# Designing a minibinder for an HTH hxlR-type protein

The target is an HTH hxlR-type domain-containing protein from Bacteroidota.

Target sequence: MSSEIKIGSSNMDNLQVLAEACDVNAVLGTIGLRWKMQILYCISKDVYQFSKLKKVFPTISDQILGKRISELQQERLITKIQIPETVPQQIKYEVTAKGKELLSIVLDLHFWSQKWTREE

Starting binder sequence: MTFLQKLANKLRDVVDTLGPDGISLLFLSIFFASLDIEEYVKNNPDYDEDEVAKAYQLLYDLQSAFDDYENPDDVVLDEEVKNKLRKIIAKYQ

The two are predicted to dock like this:
Amino acid sequence: MSSEIKIGSSNMDNLQVLAEACDVNAVLGTIGLRWKMQILYCISKDVYQFSKLKKVFPTISDQILGKRISELQQERLITKIQIPETVPQQIKYEVTAKGKELLSIVLDLHFWSQKWTREE
Amino acid sequence: MTFLQKLANKLRDVVDTLGPDGISLLFLSIFFASLDIEEYVKNNPDYDEDEVAKAYQLLYDLQSAFDDYENPDDVVLDEEVKNKLRKIIAKYQ
């Protein structure tokens, strides 16, 4: 499955090409932020509470960890869920369908790279 | 070479190759290295726990090298920064 970008046909076509390039650049920027993909991946592996994430990343400041979690929530890659029937009320983070798709793409990129590096 | 030495050499090559605006690619490479550790453990059930712990410590040290920077995600990978990273990696090579 491939898409072809038609350049030079109209201003609307050029604006769409720029918008698509901006969207991909935004994704690349987000996945390359310090700690961010590690946090997303940990949540996908059931390390989903703030206190447990602090144990996995012991020198990450609460400010940075909170910032990355907030960004992941804003980008709809994770969601906050209250754990039922806990006292005191406990919350967990869960990776959304969007976040699972992003992780799958990133993992496939990694496996693709390993496959072709191993054949050198 | 051990798995740890291979991982360290790979990360050294990443540092040597990245341009000055490559900070995002560095952090992504560190994430991919964490997946390499996980695969190694999965594929080698008799893995050396100390070696794997050191491999995770290497990745942690590389990420934490930027704790002193006001905006770590915007750090320019100049030779001063790269030499700091190289010194960290050398401990595991």
């Amino acid at each position: 499955m491939s898409s072809e970008i038609k350049i030079g046909s109209s201003n609307m076509d050029n604006l769409q090409v720029l918008a698509e390039a901006c969207d991909v650049n935004a994704v690349l920027g987000t996945i390359g932020l310090r700690w961010k993909m590690q946090i997303l991946y940990c949540i996908s592996k059931d390390v989903y509470q703030f206190s447990k994430l602090k144990k996995v990343f012991p020198t990450i400041s609460d400010q940075i960890l909170g910032k990355r979690i907030s960004e992941l929530q804003q980008e709809r890659l994770i969601t906050k869920i209250q754990i039922p029937e806990t006292v005191p009320q406990q919350i967990k983070y869960e990776v959304t369908a969007k976040g699972k798709e992003l992780l799958s793409i990133v993992l496939d990129l990694h496996f693709w790279s390993q496959k072709w590096t191993r054949e050198e | 070479m051990t798995f740890l030495q291979k991982l360290a050499n790979k990360l050294r090559d990443v540092v040597d190759t990245l341009g000055p605006d490559g900070i995002s690619l560095l952090f992504l490479s560190i994430f991919f290295a964490s997946l390499d550790i996980e695969e190694y453990v999965k594929n080698n059930p008799d893995y050396d726990e100390d070696e794997v712990a050191k491999a995770y410590q290497l990745l942690y040290d590389l990420q934490s090298a930027f704790d002193d920077y006001e905006n770590p995600d915007d750090v320019v990978l100049d030779e001063e920064v790269k030499n700091k990273l190289r010194k960290i990696i050398a401990k595991y090579q």

Every structure and every effect on binding described here is a computer prediction, not a measurement.

## The binder's second helix and acidic loop

Problem 1. Binder Ile30, in the second helix, only grazes target Gln38. What does valine in place of Ile30 do to binding?

Solution. It leaves predicted binding about unchanged and is not kept. Valine grazes the same residue, so the lost carbon probably contributes little.

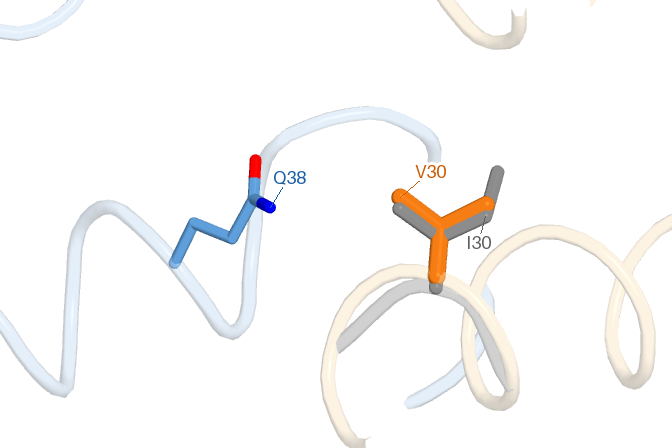
Valine in place of Ile30 near target Gln38, with the old side chain gray, the new one orange and target residues blue. Only one of the repeated predictions is pictured each time, with dashes for its possible hydrogen bonds; a bond that most other predictions lack is treated as absent in the text.

Problem 2. Binder Leu28 rests on target Ile31, while the binder's loop residue Asp73 touches target Leu33, hydrogen-bonds to the Arg34 backbone and pairs with Arg68. With glutamate in place of both Leu28 and Asp73, would the binder lose grip?

Solution. Yes, its predicted grip loosens greatly. No reliable bound structure emerges. Burying a charge against isoleucine may be costly, but either substitution could be responsible.

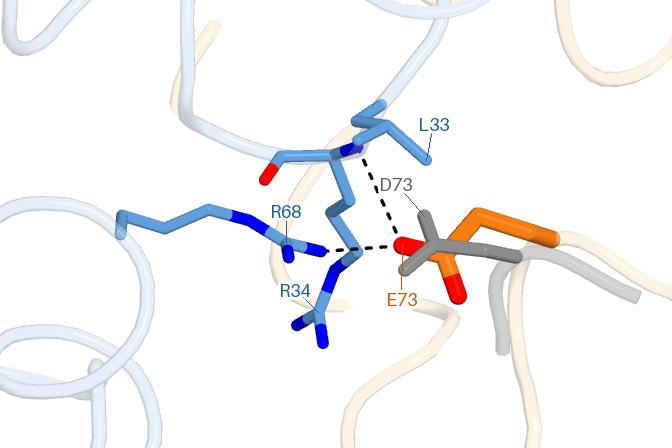
Glutamate in place of Asp73, with target Leu33, Arg34 and Arg68.

Problem 3. Binder Phe31 nestles among target Met37, Gln38, Tyr41 and Val106, and binder Leu35 meets target Tyr41, Leu107 and His110. Suppose tyrosine stands in place of Phe31 and glutamate in place of Leu35. Is this a poorer binder?

Solution. Yes, a far poorer one is predicted, with no dependable placement on the target. This largely nonpolar surface probably accommodates the added hydroxyl, the charge or both badly.

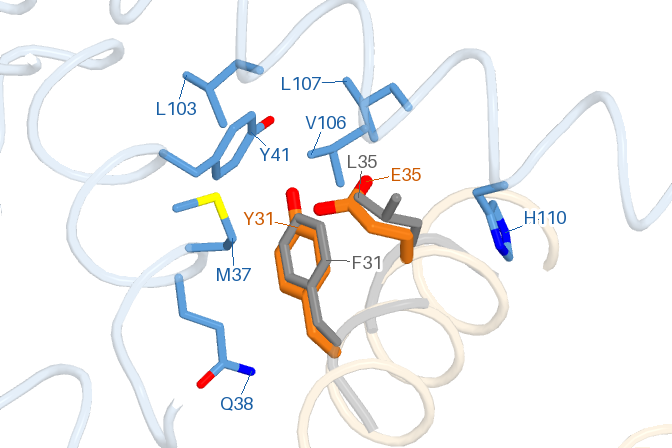
Tyrosine in place of Phe31 and glutamate in place of Leu35, with target Met37, Tyr41, Val106, Leu107 and His110.

Problem 4. Binder Glu38 leans on and hydrogen-bonds to target Tyr41, and binder Asp67 forms a salt bridge with target Arg34. What do aspartate in place of Glu38 and glutamate in place of Asp67 do?

Solution. They impair predicted binding. Binder Glu67 keeps the bridge and reaches the backbone of target Ser61, but the shorter Asp38 loses its bond to the tyrosine, which may outweigh that gain.

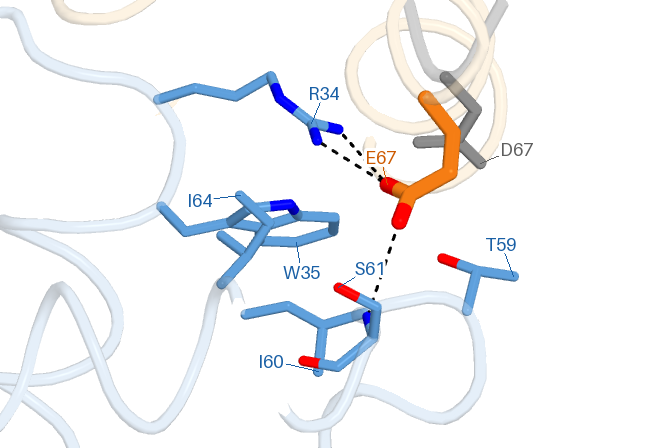
Glutamate in place of Asp67, with target Arg34 and Ser61.

Problem 5. Binder Asp73 ties its loop to target Leu33, Arg34 and Arg68. With glycine in place of Asp73, would the binder lose grip?

Solution. Yes, its modelled grip loosens sharply. Glycine makes no lasting contact, suggesting that this positively charged patch needs an acidic partner. A floppier loop may add to the cost.

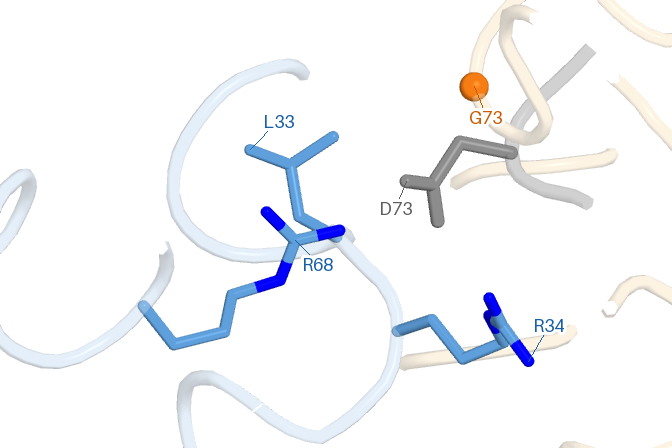
Glycine in place of Asp73, with target Leu33, Arg34 and Arg68.

## The second and third helices together

Problem 6. Binder Asp36 hydrogen-bonds to target His110 and Gln114, and Phe66, in the binder's third helix, lies against target Arg34. Given phenylalanine in place of Asp36 and valine in place of Phe66, is this a poorer binder?

Solution. Yes, it is predicted to be poorer. Valine still meets the arginine and binder Gln63 gains a bond to target Gln38, but binder Phe36 merely brushes the aspartate's former partners. Lost hydrogen bonds or valine's smaller surface could explain the decline.

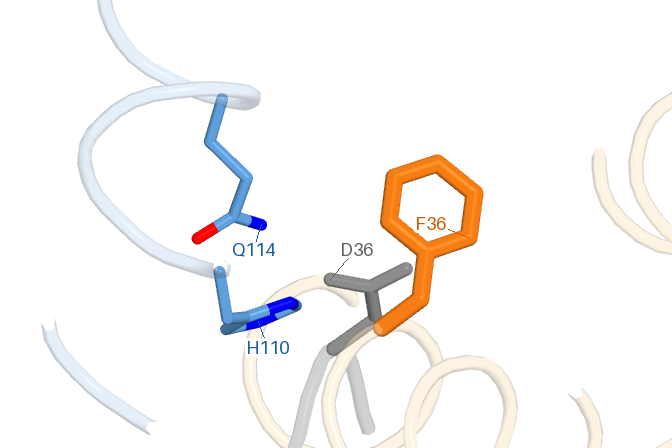
Phenylalanine in place of Asp36, with target His110 and Gln114.

Problem 7. Binder Phe27 covers target Gly32, Leu33 and Arg34, and binder Ser64 hydrogen-bonds to target Thr59. What does asparagine in place of both Phe27 and Ser64 do?

Solution. It enhances predicted binding, giving the best design so far. Binder Asn27 keeps the packing and bonds to the backbone of target Gly32, while Asn64 retains the threonine bond. Exposed backbone plausibly suits an amide, although target Arg34 loses its contact with binder Phe66 and its backbone bond to binder Asp73.

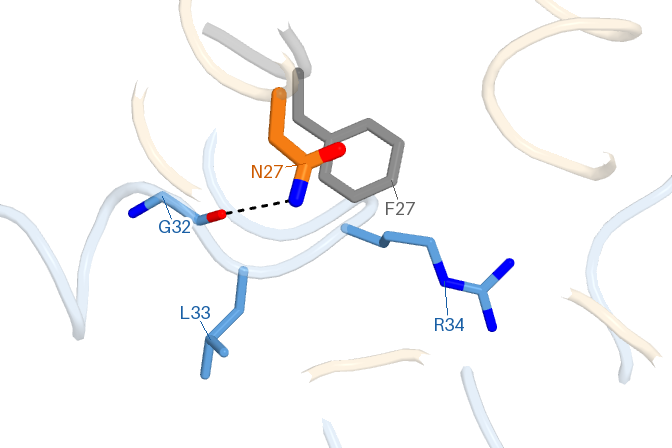
Asparagine in place of Phe27, with target Gly32, Leu33 and Arg34.

Problem 8. Binder Phe31 now touches target Leu107 besides its earlier partners, and binder Glu39 hydrogen-bonds to target Gln114. With asparagine in place of Phe31 and aspartate in place of Glu39, would the binder lose grip?

Solution. Yes, its computed grip is far looser, and no trustworthy complex forms. Removing the well-buried ring is the likelier cause, though this trial does not isolate it.

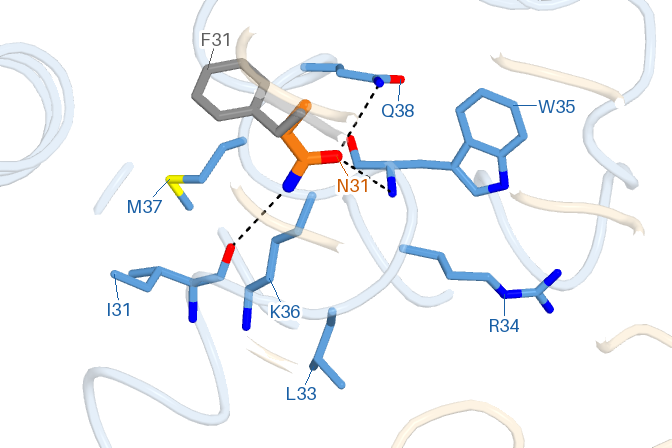
Asparagine in place of Phe31, with target residues including Met37 and Gln38.

Problem 9. Binder Asp36 bonds to target His110 and Gln114, and binder Tyr60 rests on target Trp35. Suppose threonine stands in place of Asp36 and tryptophan in place of Tyr60. Is this a poorer binder?

Solution. No, a better one is predicted, and both substitutions carry forward. Binder Trp60 spans target Trp35, Gln38 and Phe57, so its broader ring may help. Threonine gives up the aspartate's bonds, but binder Glu39 picks up target His110, and binder Asp73 gains a salt bridge to target Arg34.

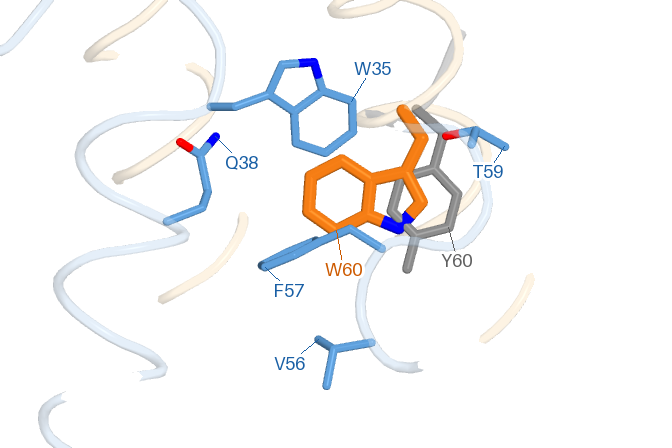
Tryptophan in place of Tyr60, with target Trp35, Gln38 and Phe57.

Problem 10. Binder Leu35 fits against target Tyr41, Leu107 and His110. What does phenylalanine in place of Leu35 do?

Solution. It impairs predicted binding. The ring keeps those neighbors and adds target Phe111, while binder Phe31 reaches target Leu107. The contacts do not explain the loss, though crowding is possible.

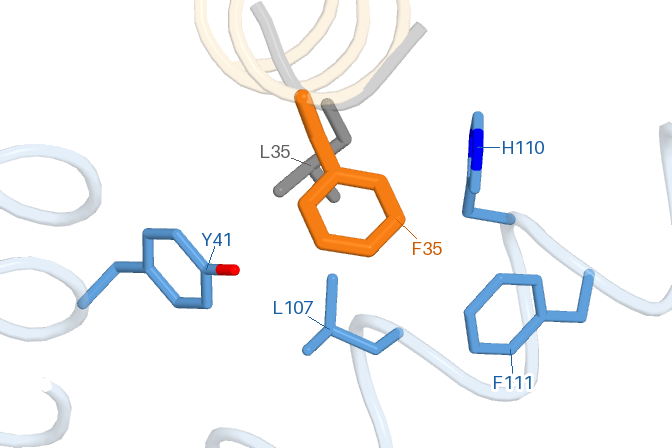
Phenylalanine in place of Leu35, with target Tyr41, Leu107, His110 and Phe111.

## Around the rim

Problem 11. Binder Ser24 sits against target Gly32. With threonine in place of Ser24, would the binder lose grip?

Solution. No, its predicted grip stays about the same, and serine remains. Threonine skims target Leu28, Gly29 and Gly32, apparently finding no pocket for its methyl group. Binder Asn64 gains a bond to the target's Thr59 backbone without evident benefit.

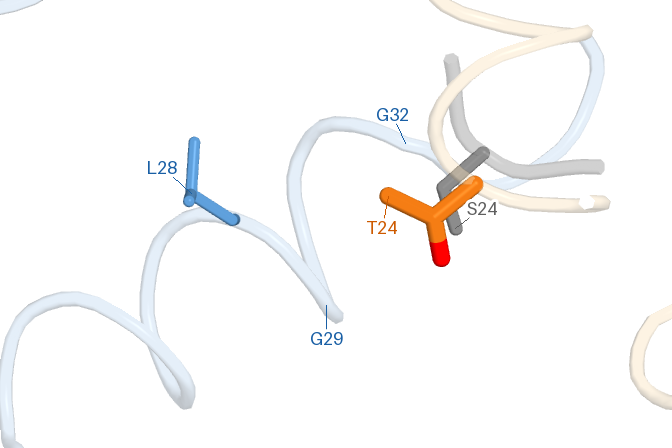
Threonine in place of Ser24, with target Leu28, Gly29 and Gly32.

Problem 12. Binder Asn64 hydrogen-bonds to target Thr59, and Pro72, in the binder's loop, touches target Arg34. Given leucine in place of Asn64 and glutamate in place of Pro72, is this a poorer binder?

Solution. Yes, it is expected to be poorer. Leucine touches the threonine but cannot hydrogen-bond through its side chain. Binder Glu72 pairs with target Arg34 and Arg68, while binder Asp73 loses bridges to target Arg34 and Lys67, so the neighboring acids may compete.

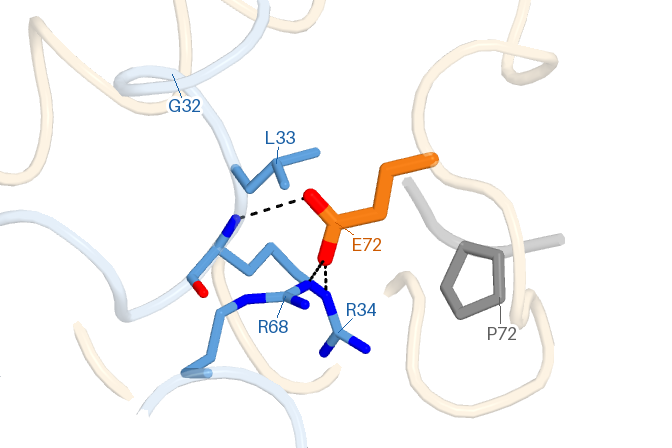
Glutamate in place of Pro72, with target Arg34 and Arg68 and the old binder overlaid on the new pose.

Problem 13. Binder Glu39 bonds to target His110 and Gln114, whereas the binder's loop residue Glu70 has no regular target partner. What do glutamine in place of Glu39 and proline in place of Glu70 do?

Solution. They leave modelled binding essentially unchanged and are not kept. Glutamine retains the bond to target Gln114 and proline stays unengaged, suggesting that neither charge is essential.

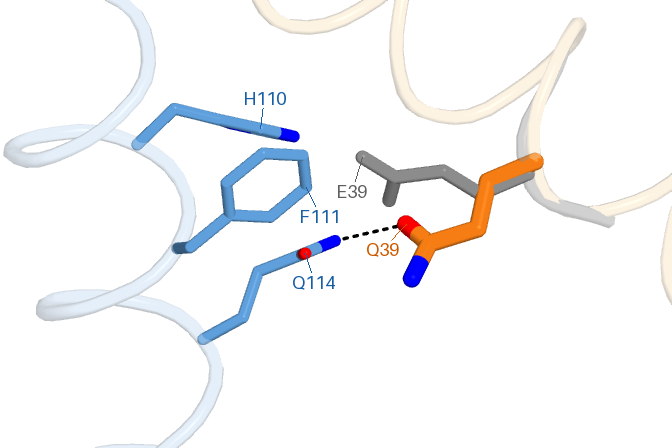
Glutamine in place of Glu39, with target His110, Phe111 and Gln114.

## The groove between the target's helices

Problem 14. Binder Ile30 grazes target Gln38, and binder Phe31 contacts target Met37, Gln38, Tyr41 and Val106. With asparagine in place of Ile30 and valine in place of Phe31, would the binder lose grip?

Solution. Yes, its predicted grip loosens greatly. Asparagine bonds to target Gln38, but valine reaches only Met37. Nearby, binder Phe32 shifts from target Val106 to Leu109, and binder Ser24 and Asn27 lose some packing. An underfilled groove is the likely cause.

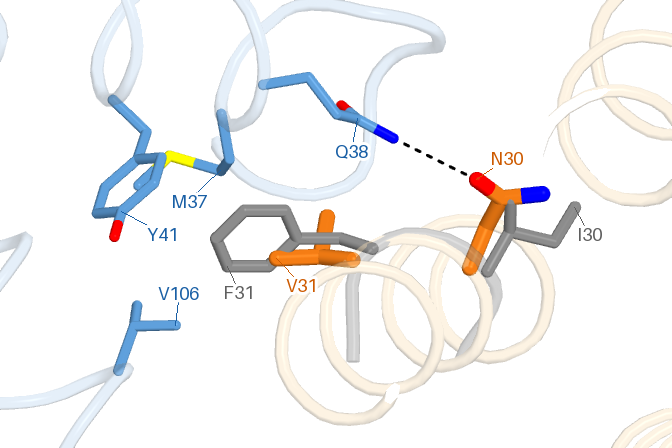
Valine in place of Phe31 and asparagine in place of Ile30, with target Met37, Gln38, Tyr41 and Val106.

Problem 15. Binder Leu35 meets target Tyr41, Leu107 and His110, and binder Thr36 brushes target His110 and Gln114. Suppose arginine stands in place of Leu35 and tryptophan in place of Thr36. Is this a poorer binder?

Solution. Yes, a much poorer one is predicted. Both positions keep their neighbors, so the contacts explain little, although binder Asp73 loses its bridge to target Arg34. Burying the new arginine's charge may be the main penalty.

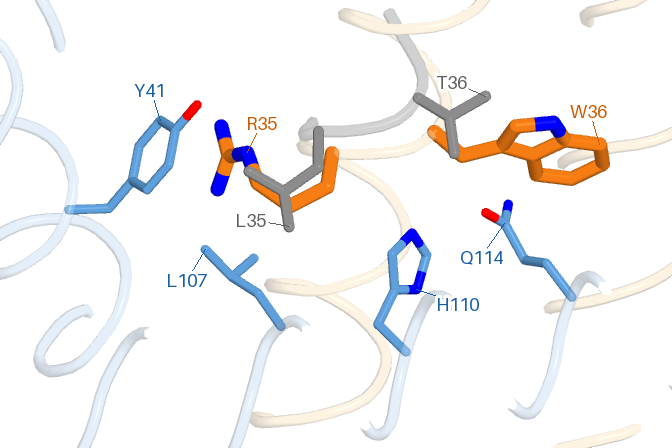
Arginine in place of Leu35 and tryptophan in place of Thr36, with target Tyr41, Leu107, His110 and Gln114.

## The target loop around Arg34 and Trp35

Problem 16. Binder Gln63 lies against target Trp35 and hydrogen-bonds through its own backbone to target Arg34. What does leucine in place of Gln63 do?

Solution. It enhances predicted binding, making this the best design so far. Leucine keeps the backbone bond and presses against both residues, probably suiting the indole ring and the arginine's hydrocarbon stem. Binder Asn64 also gains bonds to target Trp35 and the Thr59 backbone.

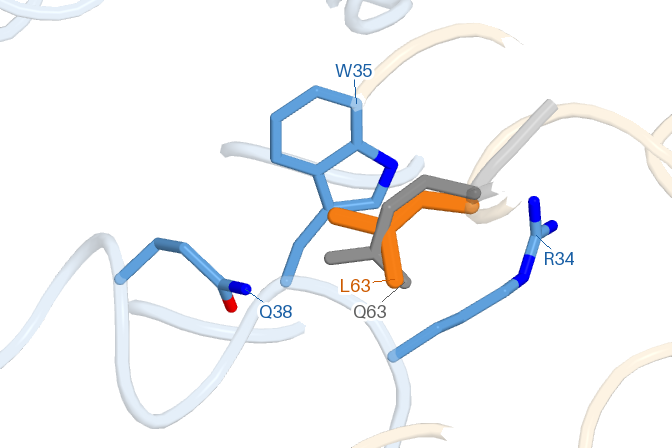
Leucine in place of Gln63, with target Arg34, Trp35 and Gln38.

Problem 17. Binder Asn27 bonds to the backbone of target Gly32, and binder Pro72 touches target Arg34. With phenylalanine in place of Asn27 and aspartate in place of Pro72, would the binder lose grip?

Solution. Yes, its computed grip loosens. Aspartate bridges to target Arg34 and Arg68, but the glycine bond disappears. Target Arg34 trades the backbone of binder Leu63 for those of Phe66 and Tyr69, and binder Asn64 loses its newest bonds. These losses apparently outweigh the gains.

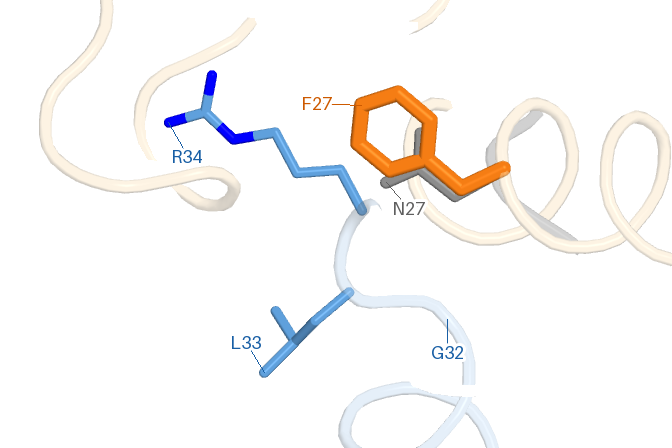
Phenylalanine in place of Asn27, with target Gly32, Leu33 and Arg34.

Problem 18. Besides that hydrogen bond, binder Asn27 lies along target Gly32, Leu33 and Arg34. Given only phenylalanine in place of Asn27, is this a poorer binder?

Solution. Yes, a poorer one is predicted. The packing survives, but the glycine bond and binder Asn64's newest bonds vanish, as does binder Asp73's bridge to target Arg34. This trial isolates the benefit of Asn27, which probably helps seat the binder on this loop.

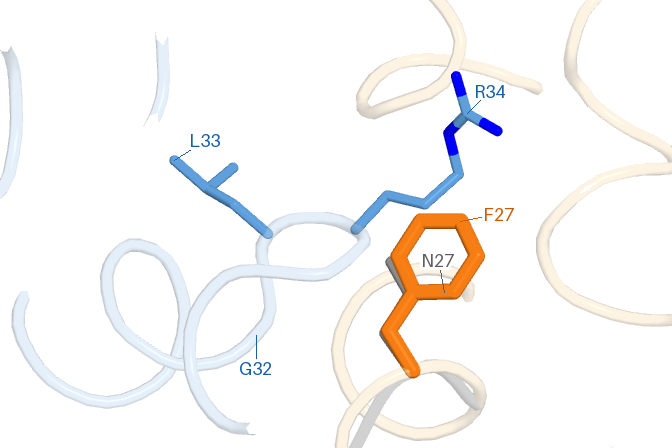
Phenylalanine in place of Asn27, beside target Gly32, Leu33 and Arg34.

Problem 19. Binder Leu35 contacts target Tyr41, Leu107 and His110, and binder Trp60 covers target Trp35, Gln38 and Phe57. What does asparagine in place of both Leu35 and Trp60 do?

Solution. It severely impairs predicted binding. Both asparagines make only glancing contact, and binder Glu39 and Asn64 lose hydrogen bonds. Small polar side chains probably leave both nonpolar patches poorly covered.

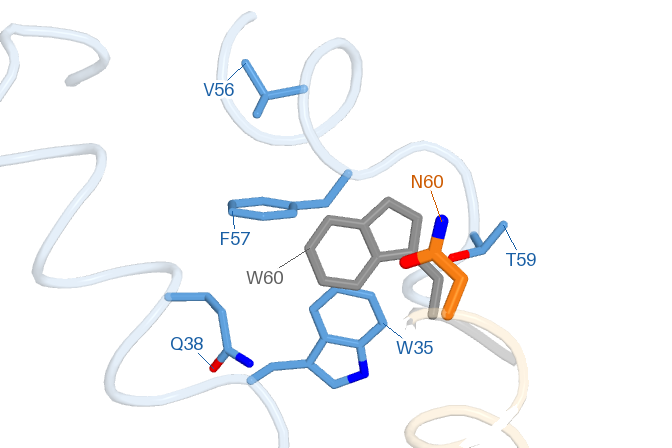
Asparagine in place of Trp60, with target Trp35, Gln38, Phe57 and Thr59.

## The whole interface

The best design overall comes from trial 16 and is predicted to bind far better than the start. It carries asparagine in place of Phe27 and Ser64, threonine in place of Asp36, tryptophan in place of Tyr60 and leucine in place of Gln63.

Final binder sequence: MTFLQKLANKLRDVVDTLGPDGISLLNLSIFFASLTIEEYVKNNPDYDEDEVAKAYQLLWDLLNAFDDYENPDDVVLDEEVKNKLRKIIAKYQ

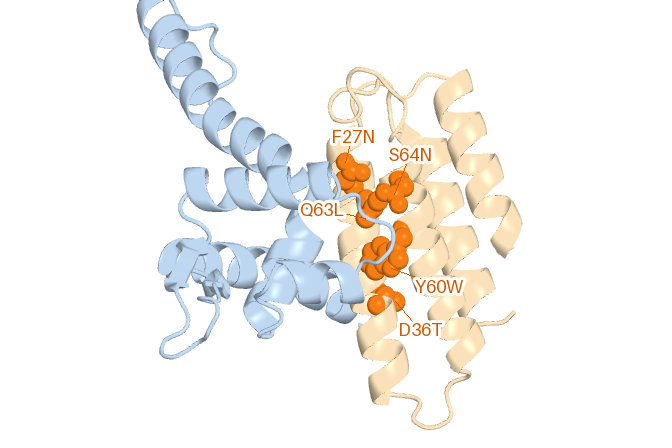
The final complex, with the target pale blue, the binder pale orange and side chains that differ from the start as orange spheres.

The predictions favor a nonpolar core on the binder's second helix, with Phe31 and Leu35 filling the groove lined by target Met37, Tyr41, Val106 and Leu107. Around target Trp35 they favor binder Leu63 and a broad ring such as Trp60, though the tryptophan is never tested alone. They also favor small amides at binder positions 27 and 64 to meet exposed target backbone, and binder Asp73 facing target Arg34, Lys67 and Arg68.

Binder positions 24, 30 and 39 appear to tolerate conservative substitutions. The predictions argue against phenylalanine at 27 or 35 and against removing the acid at 73. On the evidence of paired substitutions, they also disfavor a smaller or more polar residue at 31, a polar or charged one at 35, and an extra acid at 72.